# Fitting a nanobody to the charged and nonpolar surface of GrpE

A surface that mixes exposed nonpolar side chains with charges of both signs poses an awkward chemical problem. A binder has to cover the greasy patches while giving each charge it encloses either a partner or access to water. This site on GrpE, the nucleotide exchange factor of the chaperone DnaK, presented that problem to a nanobody. All structures and binding effects described here were computed, not measured.

Target sequence: MTTPETERDPQYPDGDAGPAGAATGAQDPAAVLKERDELKDQLLRSRAEFANYQKRARQQAEADREYAVGNLARDLLDAMDNLERAEEALRASGQEGVSSGLEMVRKQILATLAKYKIEPIEALGQHFDPNLHEALMRKPAADVPEGTVVMELGKGYRIHDRVLRPSKVAVSVSP

Starting nanobody: EVQLVESGGGVVQPGGSLRLSCVASRIPISSSIMAWYRQTPGNQRDWLATILPDGDQDYADSVKGRFTVSRDNAKNTVYLQMNSLRPEDTALYYCRDVLGNYWGQGTLVTVSS

A model of the two together, with the target as the first chain:
């Protein structure tokens, strides 16, 4: 006998309640069947919930693996900034060969980061987006719409669809 | 390790002035982008002012004309001069090395009516 009940009911089934309350030690067969059906429903519900948990856990573990390098990469971004700064300083001092060597290394690191879907955020020339950019300064600029990124003060990066750090930018305002 | 130490906070009456200092170690502020922020309980940090290495600077509208950012490269120190203080300026004030993303621990400013 299968009961399609959804939740537990501590009462006997509708209809007949035998004199079982007074006769200790013997249980009403209808009450036993109801309890069995309630436990079966609980088991089926628990199995479904466990299956859903397993699915969510596997999805979360895959996401964790895909994003695991994000913290390391965030810590390395300061080194990327310093490489770029060193390239610019060497170029400005006339040491073009050394500057080009550092640029090659920086580009190799960028290519490696790209294998893990870690990529620079496009900022210069874009409309300011607070999800991608952090405005540190406003600049009067007549040639662009208000709210355009006119300076990239520091590079932002993303991992897949998440921002590791925003670009640090100057945003245009009307003169 | 880079350290930023803010100081100069305190209690002041409305209309008063304070000068905050941010002493940096292990980075040269002369080549750094430095900024000031403030935070009230339960809110995010609000940007106040930025100073670039070339001296270019900008201010949030709420403080423009009242606050001035400056630096002394010889002392490796950034300043925030706060004039015409108001009760709504009461907050914890932080300096920041923007590109390194280093923050000080903050200095408390209380403007009591």
């Amino acid at each position: 006998m299968t009961t399609p009940e959804t939740e537990r009911d501590p009462q006997y089934p509708d209809g007949d309640a035998g004199p079982a309350g007074a006769a200790t030690g013997a249980q009403d067969p209808a009450a036993v069947l109801k309890e069995r059906d309630e436990l079966k429903d609980q088991l089926l519900r628990s199995r479904a919930e466990f299956a859903n948990y397993q699915k969510r856990a596997r999805q979360q573990a895959e996401a964790d693996r895909e994003y695991a390098v994000g913290n390391l990469a965030r810590d390395l971004l300061d080194a990327m900034d310093n490489l770029e700064r060193a390239e610019e300083a060497l170029r400005a001092s006339g040491q073009e060969g050394v500057s080009s060597g550092l640029e090659m290394v920086r580009k190799q690191i960028l290519a490696t980061l790209a294998k893990y879907k870690i990529e620079p955020i496009e900022a210069l020339g874009q409309h300011f987006d607070p999800n991608l950019h952090e405005a540190l300064m406003r600049k009067p600029a007549a040639d662009v719409p208000e709210g355009t990124v006119v300076m990239e003060l520091g590079k932002g990066y993303r991992i897949h669809d998440r921002v590791l750090r925003p670009s640090k930018v100057a945003v245009s305002v009307s003169p | 390790e880079v350290q930023l130490v803010e100081s100069g906070g305190g209690v002041v009456q409305p209309g008063g002035s304070l000068r905050l200092s941010c002493v940096a170690s292990r980075i040269p502020i002369s080549s750094s982008i430095m900024a000031w922020y403030r935070q009230t309980p339960g809110n995010q940090r609000d940007w106040l002012a930025t100073i670039l290495p070339d001296g270019d600077q900008d201010y949030a509208d709420s403080v423009k004309g009242r606050f001035t950012v400056s630096r002394d490269n010889a002392k490796n120190t950034v300043y925030l001069q706060m004039n015409s203080l108001r009760p709504e300026d009461t907050a914890l004030y932080y300096c920041r090395d923007v590109l390194g993303n280093y923050w000080g621990q903050g200095t408390l400013v209380t403007v009591s009516s």

Residues were numbered sequentially along each chain, without an antibody numbering scheme. In the starting model, the nanobody's CDR2 loop lay along target residues L136 to K139, while its CDR3 loop reached target E134, L136 and K168. Each design was made from the best one so far, called the parent sequence, and compared with it.

## 1. D58T, Y59W and L99F

Against the parent sequence, the variant carrying D58T, Y59W and L99F lost heavily on predicted affinity. In CDR2, D58 had packed against target M137 and held R138 through a salt bridge and a hydrogen bond to its backbone. The backbone of neighbouring Y59 had also bonded to R138, while L99 in CDR3 only grazed the target. The variant could not be placed reliably on GrpE, and no single mutation could be blamed.

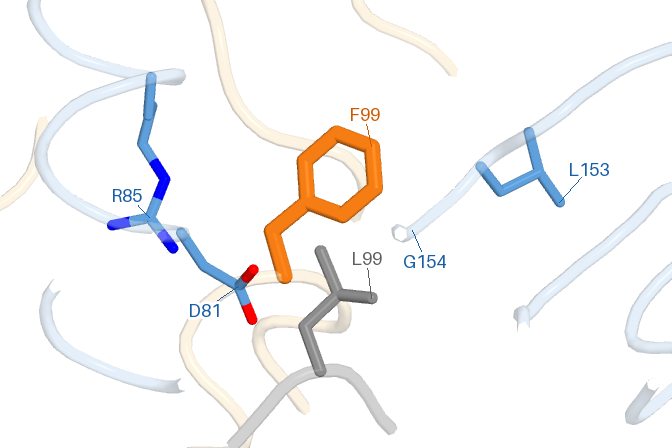
L99F is shown near target D81, R85, L153 and G154, with the old side chain in gray, the new one in orange and target residues in blue. Throughout, dashed lines are the polar contacts of just the one model drawn; some don't hold up in repeat predictions, and the text doesn't count them.

## 2. T50V, L52I and L99I

With T50V, L52I and L99I, the modelled nanobody appeared to bind about as tightly as before. In CDR2, valine lacked the hydroxyl of T50, and the hydrogen bond to the backbone of target L136 disappeared. Binder Y37, W47 and D56 also lost contact with target E134, L136 and M137, respectively. However, I52 extended its packing from target M137 to M151 and L153, and I99 settled against target D81. Gains and losses plausibly cancelled, and the parent sequence was retained.

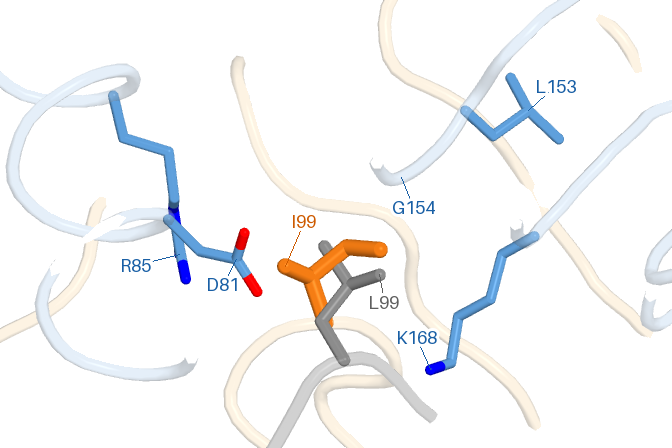
L99I is shown with target D81, R85, L153, G154 and K168.

## 3. D56Y

In the D56Y variant, predicted recognition of GrpE was far poorer. This CDR2 aspartate had rested against target M137 and formed a salt bridge with K139. Tyrosine removed the charge and added a bulky ring, and no dependable binding arrangement emerged. Because the mutation stood alone, it showed that position 56 was sensitive, probably to charge, size or both.

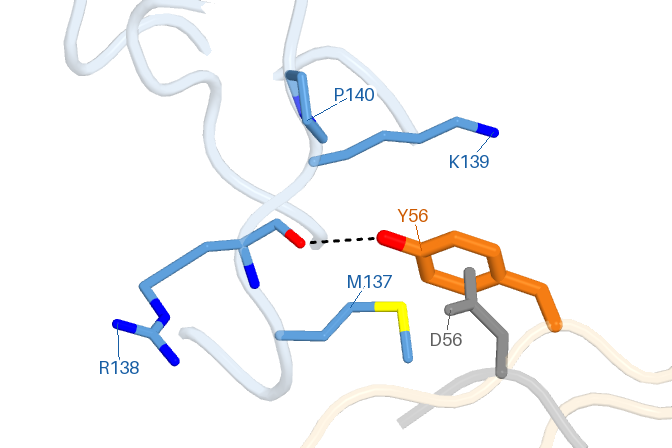
D56Y is shown beside target M137, R138, K139 and P140.

## 4. L52A, D56M and Y102W

When L52A, D56M and Y102W were made, the nanobody was predicted to bind much worse. Alanine shortened a side chain that had leaned on target M137, and methionine could not replace the salt bridge to K139. Y102 in CDR3 had made no consistent contact. The CDR2 mutations were therefore the likelier causes, although the variant's position was too uncertain to check this.

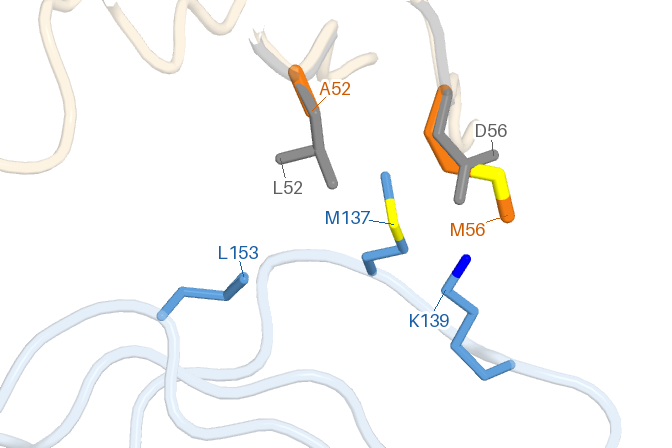
D56M and L52A are overlaid on the parent's pose, with target M137, K139 and L153.

## 5. I33W, D58Y and V98I

The prediction marked I33W, D58Y and V98I as strongly affinity-reducing. I33 in CDR1 had only brushed target L153, whereas V98 in CDR3 had fitted against L136 and K168. Every mutation added bulk, and D58Y also removed a charge facing target R138. Crowding was a reasonable guess, but there was no trustworthy model of the complex to confirm it.

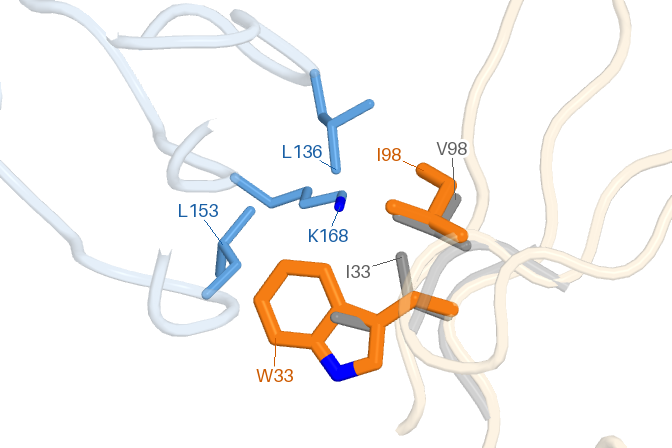
I33W and V98I are superimposed on the parent's pose, near target L136, L153 and K168.

## 6. T50W, D56E and Q57V

With T50W, D56E and Q57V, the computed complex seemed far more loosely bound. Tryptophan put a large ring where a small threonine had bonded to the backbone of target L136. Glutamate kept the charge facing K139 but moved it one carbon farther out, which can spoil the geometry of a salt bridge. Binder Q57 had hardly touched target M137. The nanobody found no convincing placement, and these CDR2 effects could not be separated.

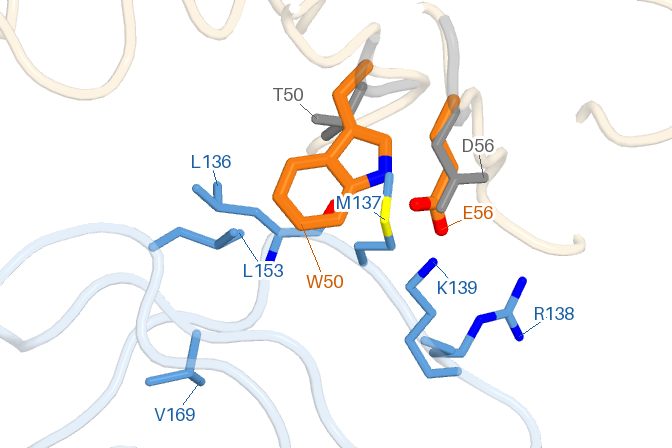
T50W and D56E are laid onto the parent's pose, with target L136 to K139, L153 and V169.

## 7. T50A, D56H and V98I

The variant with T50A, D56H and V98I fell far behind the parent sequence on predicted affinity. Alanine offered no hydroxyl to the backbone of target L136, and histidine, mostly uncharged at neutral pH, was an unlikely partner for K139. Isoleucine enlarged the side chain beside target L136 and K168. Lost polar contacts may have mattered, though the new interface could not be defined.

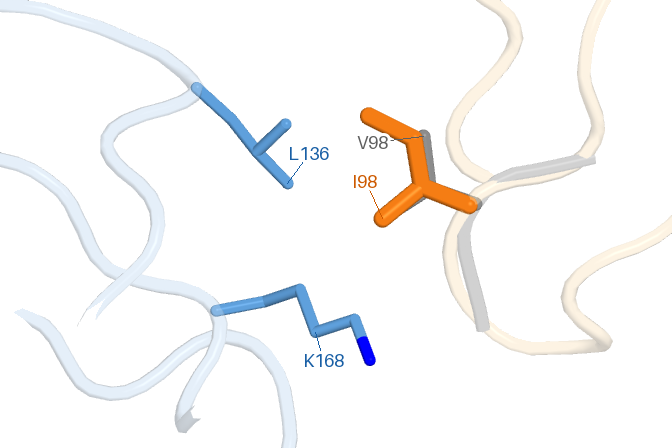
V98I is overlaid on the parent's pose, beside target L136 and K168.

## 8. I33V, T50S and Y102H

With I33V, T50S and Y102H, the nanobody appeared in the prediction to bind much less tightly. Serine kept the hydroxyl of T50 but lacked its methyl group, which may have helped it pack against target L136. Binder I33 and Y102 had made little or no contact. No reliable pose emerged, and the old contacts did not explain so large a loss.

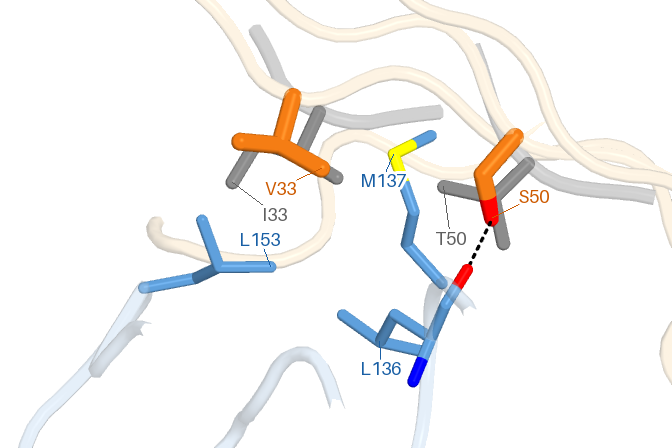
T50S and I33V are shown with target L136, M137 and L153.

## 9. I33L, L52F and D56R

In the variant carrying I33L, L52F and D56R, computed recognition of the target was much poorer. Arginine reversed the charge facing target K139, probably turning attraction into repulsion. Phenylalanine demanded more room beside target M137, and leucine reshaped a marginal contact with L153. Charge reversal was the obvious suspect, but it was not tested alone and the variant had no well-defined fit.

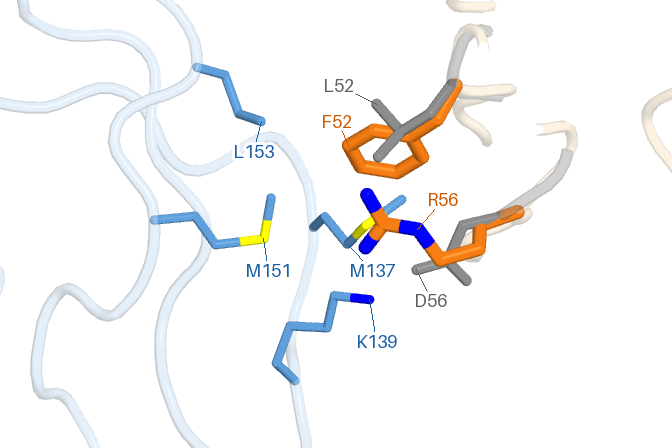
L52F and D56R are superimposed on the parent's pose, with target M137, K139, M151 and L153.

## 10. D56E, Q57R and D58Y

Once D56E, Q57R and D58Y were made, the nanobody was expected to bind far worse. The original aspartates had paired with target K139 and R138. Lengthening one, replacing the other with a ring and placing arginine between them left this segment with no net negative charge. That presumably suited the basic patch poorly, although the new contacts could not be established.

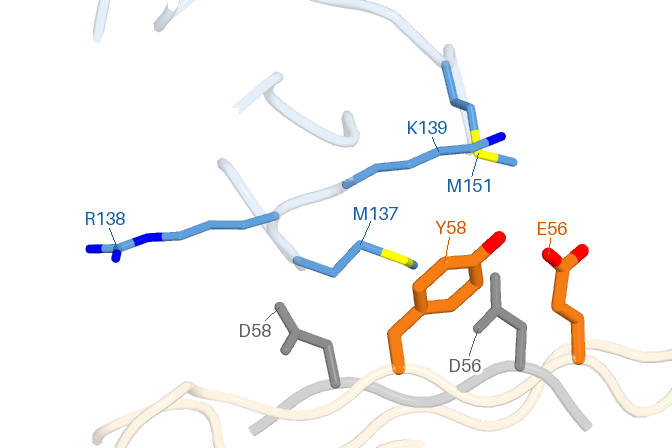
D58Y and D56E are shown near target M137, R138, K139 and M151.

## 11. D56E, V98L and G100Y

Together, D56E, V98L and G100Y were predicted to be sharply affinity-reducing. Leucine altered the shape presented to target L136 and K168, and tyrosine replaced a flexible CDR3 glycine that had skimmed D78. The nanobody's placement was again uncertain. Glutamate at position 56 had now appeared repeatedly in poor designs, hinting that charge alone was insufficient there, but always alongside other mutations.

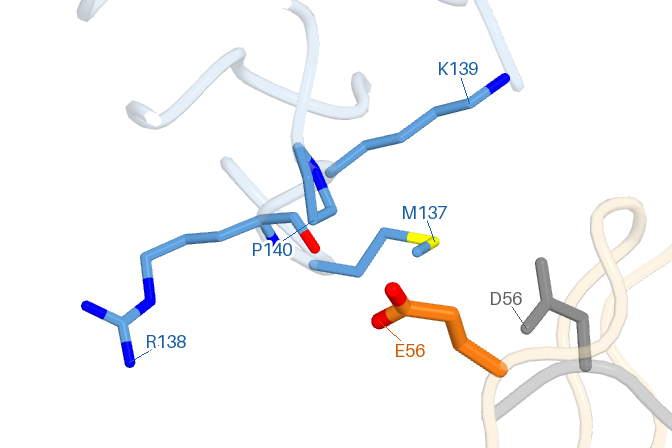
D56E is shown with target M137, R138, K139 and P140.

## 12. D58F

With D58F, the modelled complex seemed much more loosely bound. Phenylalanine could supply neither the salt bridge nor a side-chain hydrogen bond to target R138, and the variant lacked a credible pose. This isolated position 58 as sensitive, without distinguishing among lost charge, lost hydrogen bonding and added bulk.

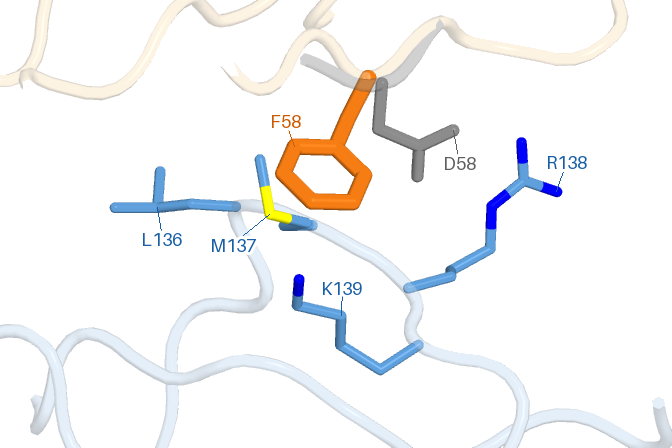
D58F is laid onto the parent's pose, beside target L136, M137, R138 and K139.

## 13. D58S

Against the parent sequence, the D58S variant roughly tied on predicted affinity. Serine gave up the salt bridge and packing with target R138, and binder T50 stopped packing against L136. Yet S58 still touched target M137 and hydrogen-bonded to the R138 backbone. Read alongside D58F, this suggested that small size and hydrogen bonding mattered more here than charge. The starting nanobody remained the parent sequence.

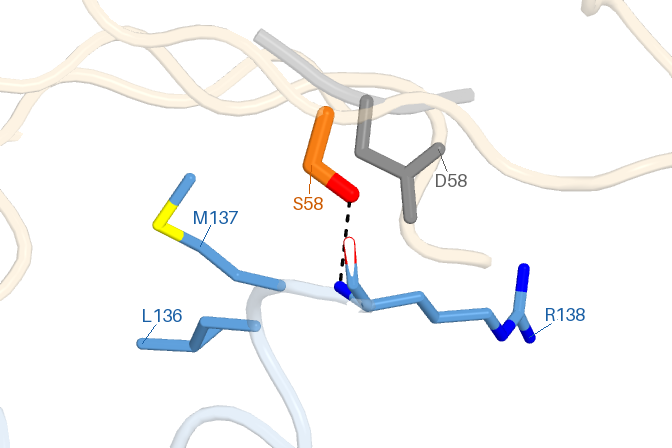
D58S is shown with target L136, M137 and R138.

## 14. G100K

With G100K, the nanobody appeared to bind more tightly in the prediction. Lysine brought a positive charge into CDR3 near target D78, although, like the glycine, it made only glancing contact. Elsewhere, binder L99 gained packing against target K168, while D58 lost its packing against R138. Longer-range attraction or a shift of the loop might have helped, but the contacts did not settle the reason. G100K was carried forward into the new parent sequence.

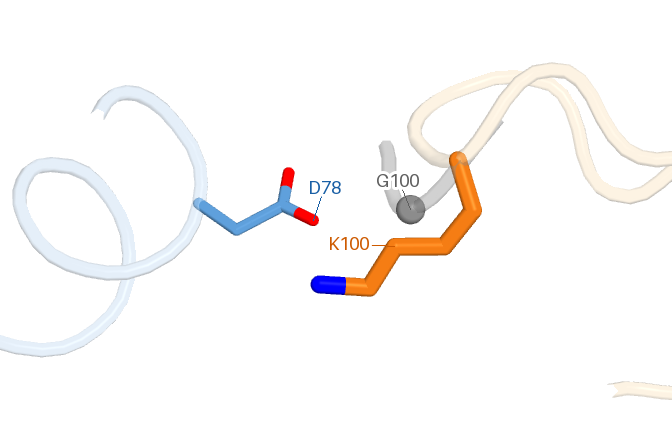
G100K is shown near target D78.

## 15. P53R, V98A and N101D

In the variant adding P53R, V98A and N101D, predicted recognition was better than with G100K alone. In CDR3, A98 stayed against target L136 and exchanged packing on K168 for a hydrogen bond to it from the binder's backbone. D101 formed a salt bridge with the same lysine, where asparagine had made no lasting contact.

There were possible costs: D101 lay near acidic target E134, and R53, replacing a CDR2 proline with no steady contact, approached basic target R85. Better pairing with K168 plausibly outweighed these repulsions, though no mutation could be credited individually. All three were kept.

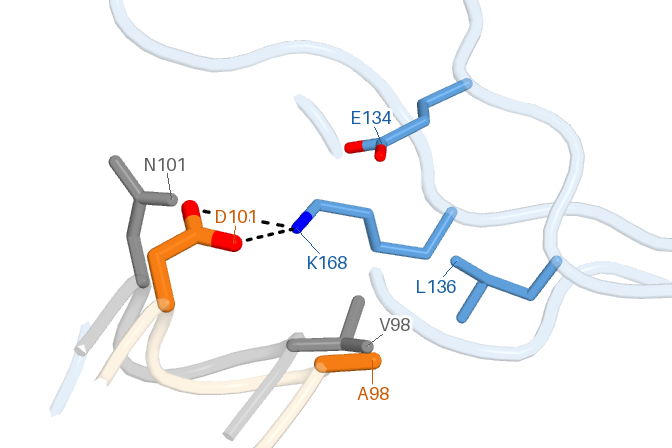
V98A and N101D are shown with target E134, L136 and K168.

## What the predictions favored

The best design overall carried P53R, V98A, G100K and N101D, and was predicted to bind far better than the starting nanobody. Its interface was modelled with moderate confidence. In it, binder K100 formed a salt bridge with target D78 despite the nearby positive charge of R85, and binder I33 and L52 packed against target L153.

Final sequence: EVQLVESGGGVVQPGGSLRLSCVASRIPISSSIMAWYRQTPGNQRDWLATILRDGDQDYADSVKGRFTVSRDNAKNTVYLQMNSLRPEDTALYYCRDALKDYWGQGTLVTVSS

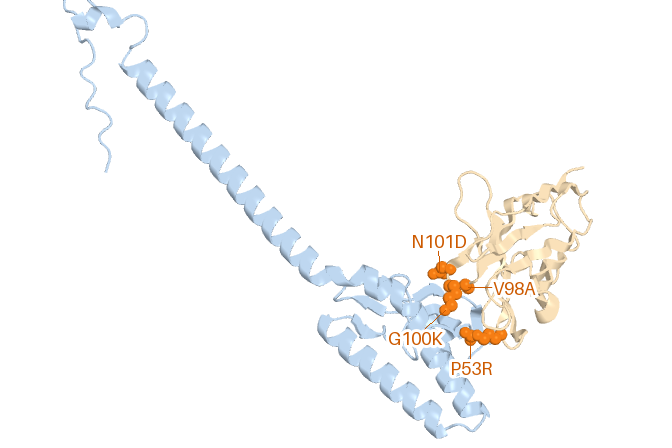
The final complex is shown with GrpE in pale blue, the nanobody in pale orange and the side chains that differ from the start as orange spheres.

In CDR2, the predictions favored compact side chains along target L136 to K139: aspartate at 56 facing K139, and a small hydrogen-bonding residue, aspartate or serine, at 58 facing R138. Threonine at 50 and leucine at 52 covered the nonpolar surface, with valine and isoleucine tolerated in one combination. Framework D61 supplied further charge pairing with target R138.

In CDR3, they favored charges matched to their local partners: binder R96 with target E134, K100 with D78, and D101 with K168. A small residue at 98 and leucine at 99 completed the fit around target L136 and K168.

The clearest things to avoid were aromatic rings at binder positions 56 and 58. Every other replacement tried at 56, and large size changes at 50 or 52, also accompanied much weaker predicted binding, although that evidence came only from combined mutations.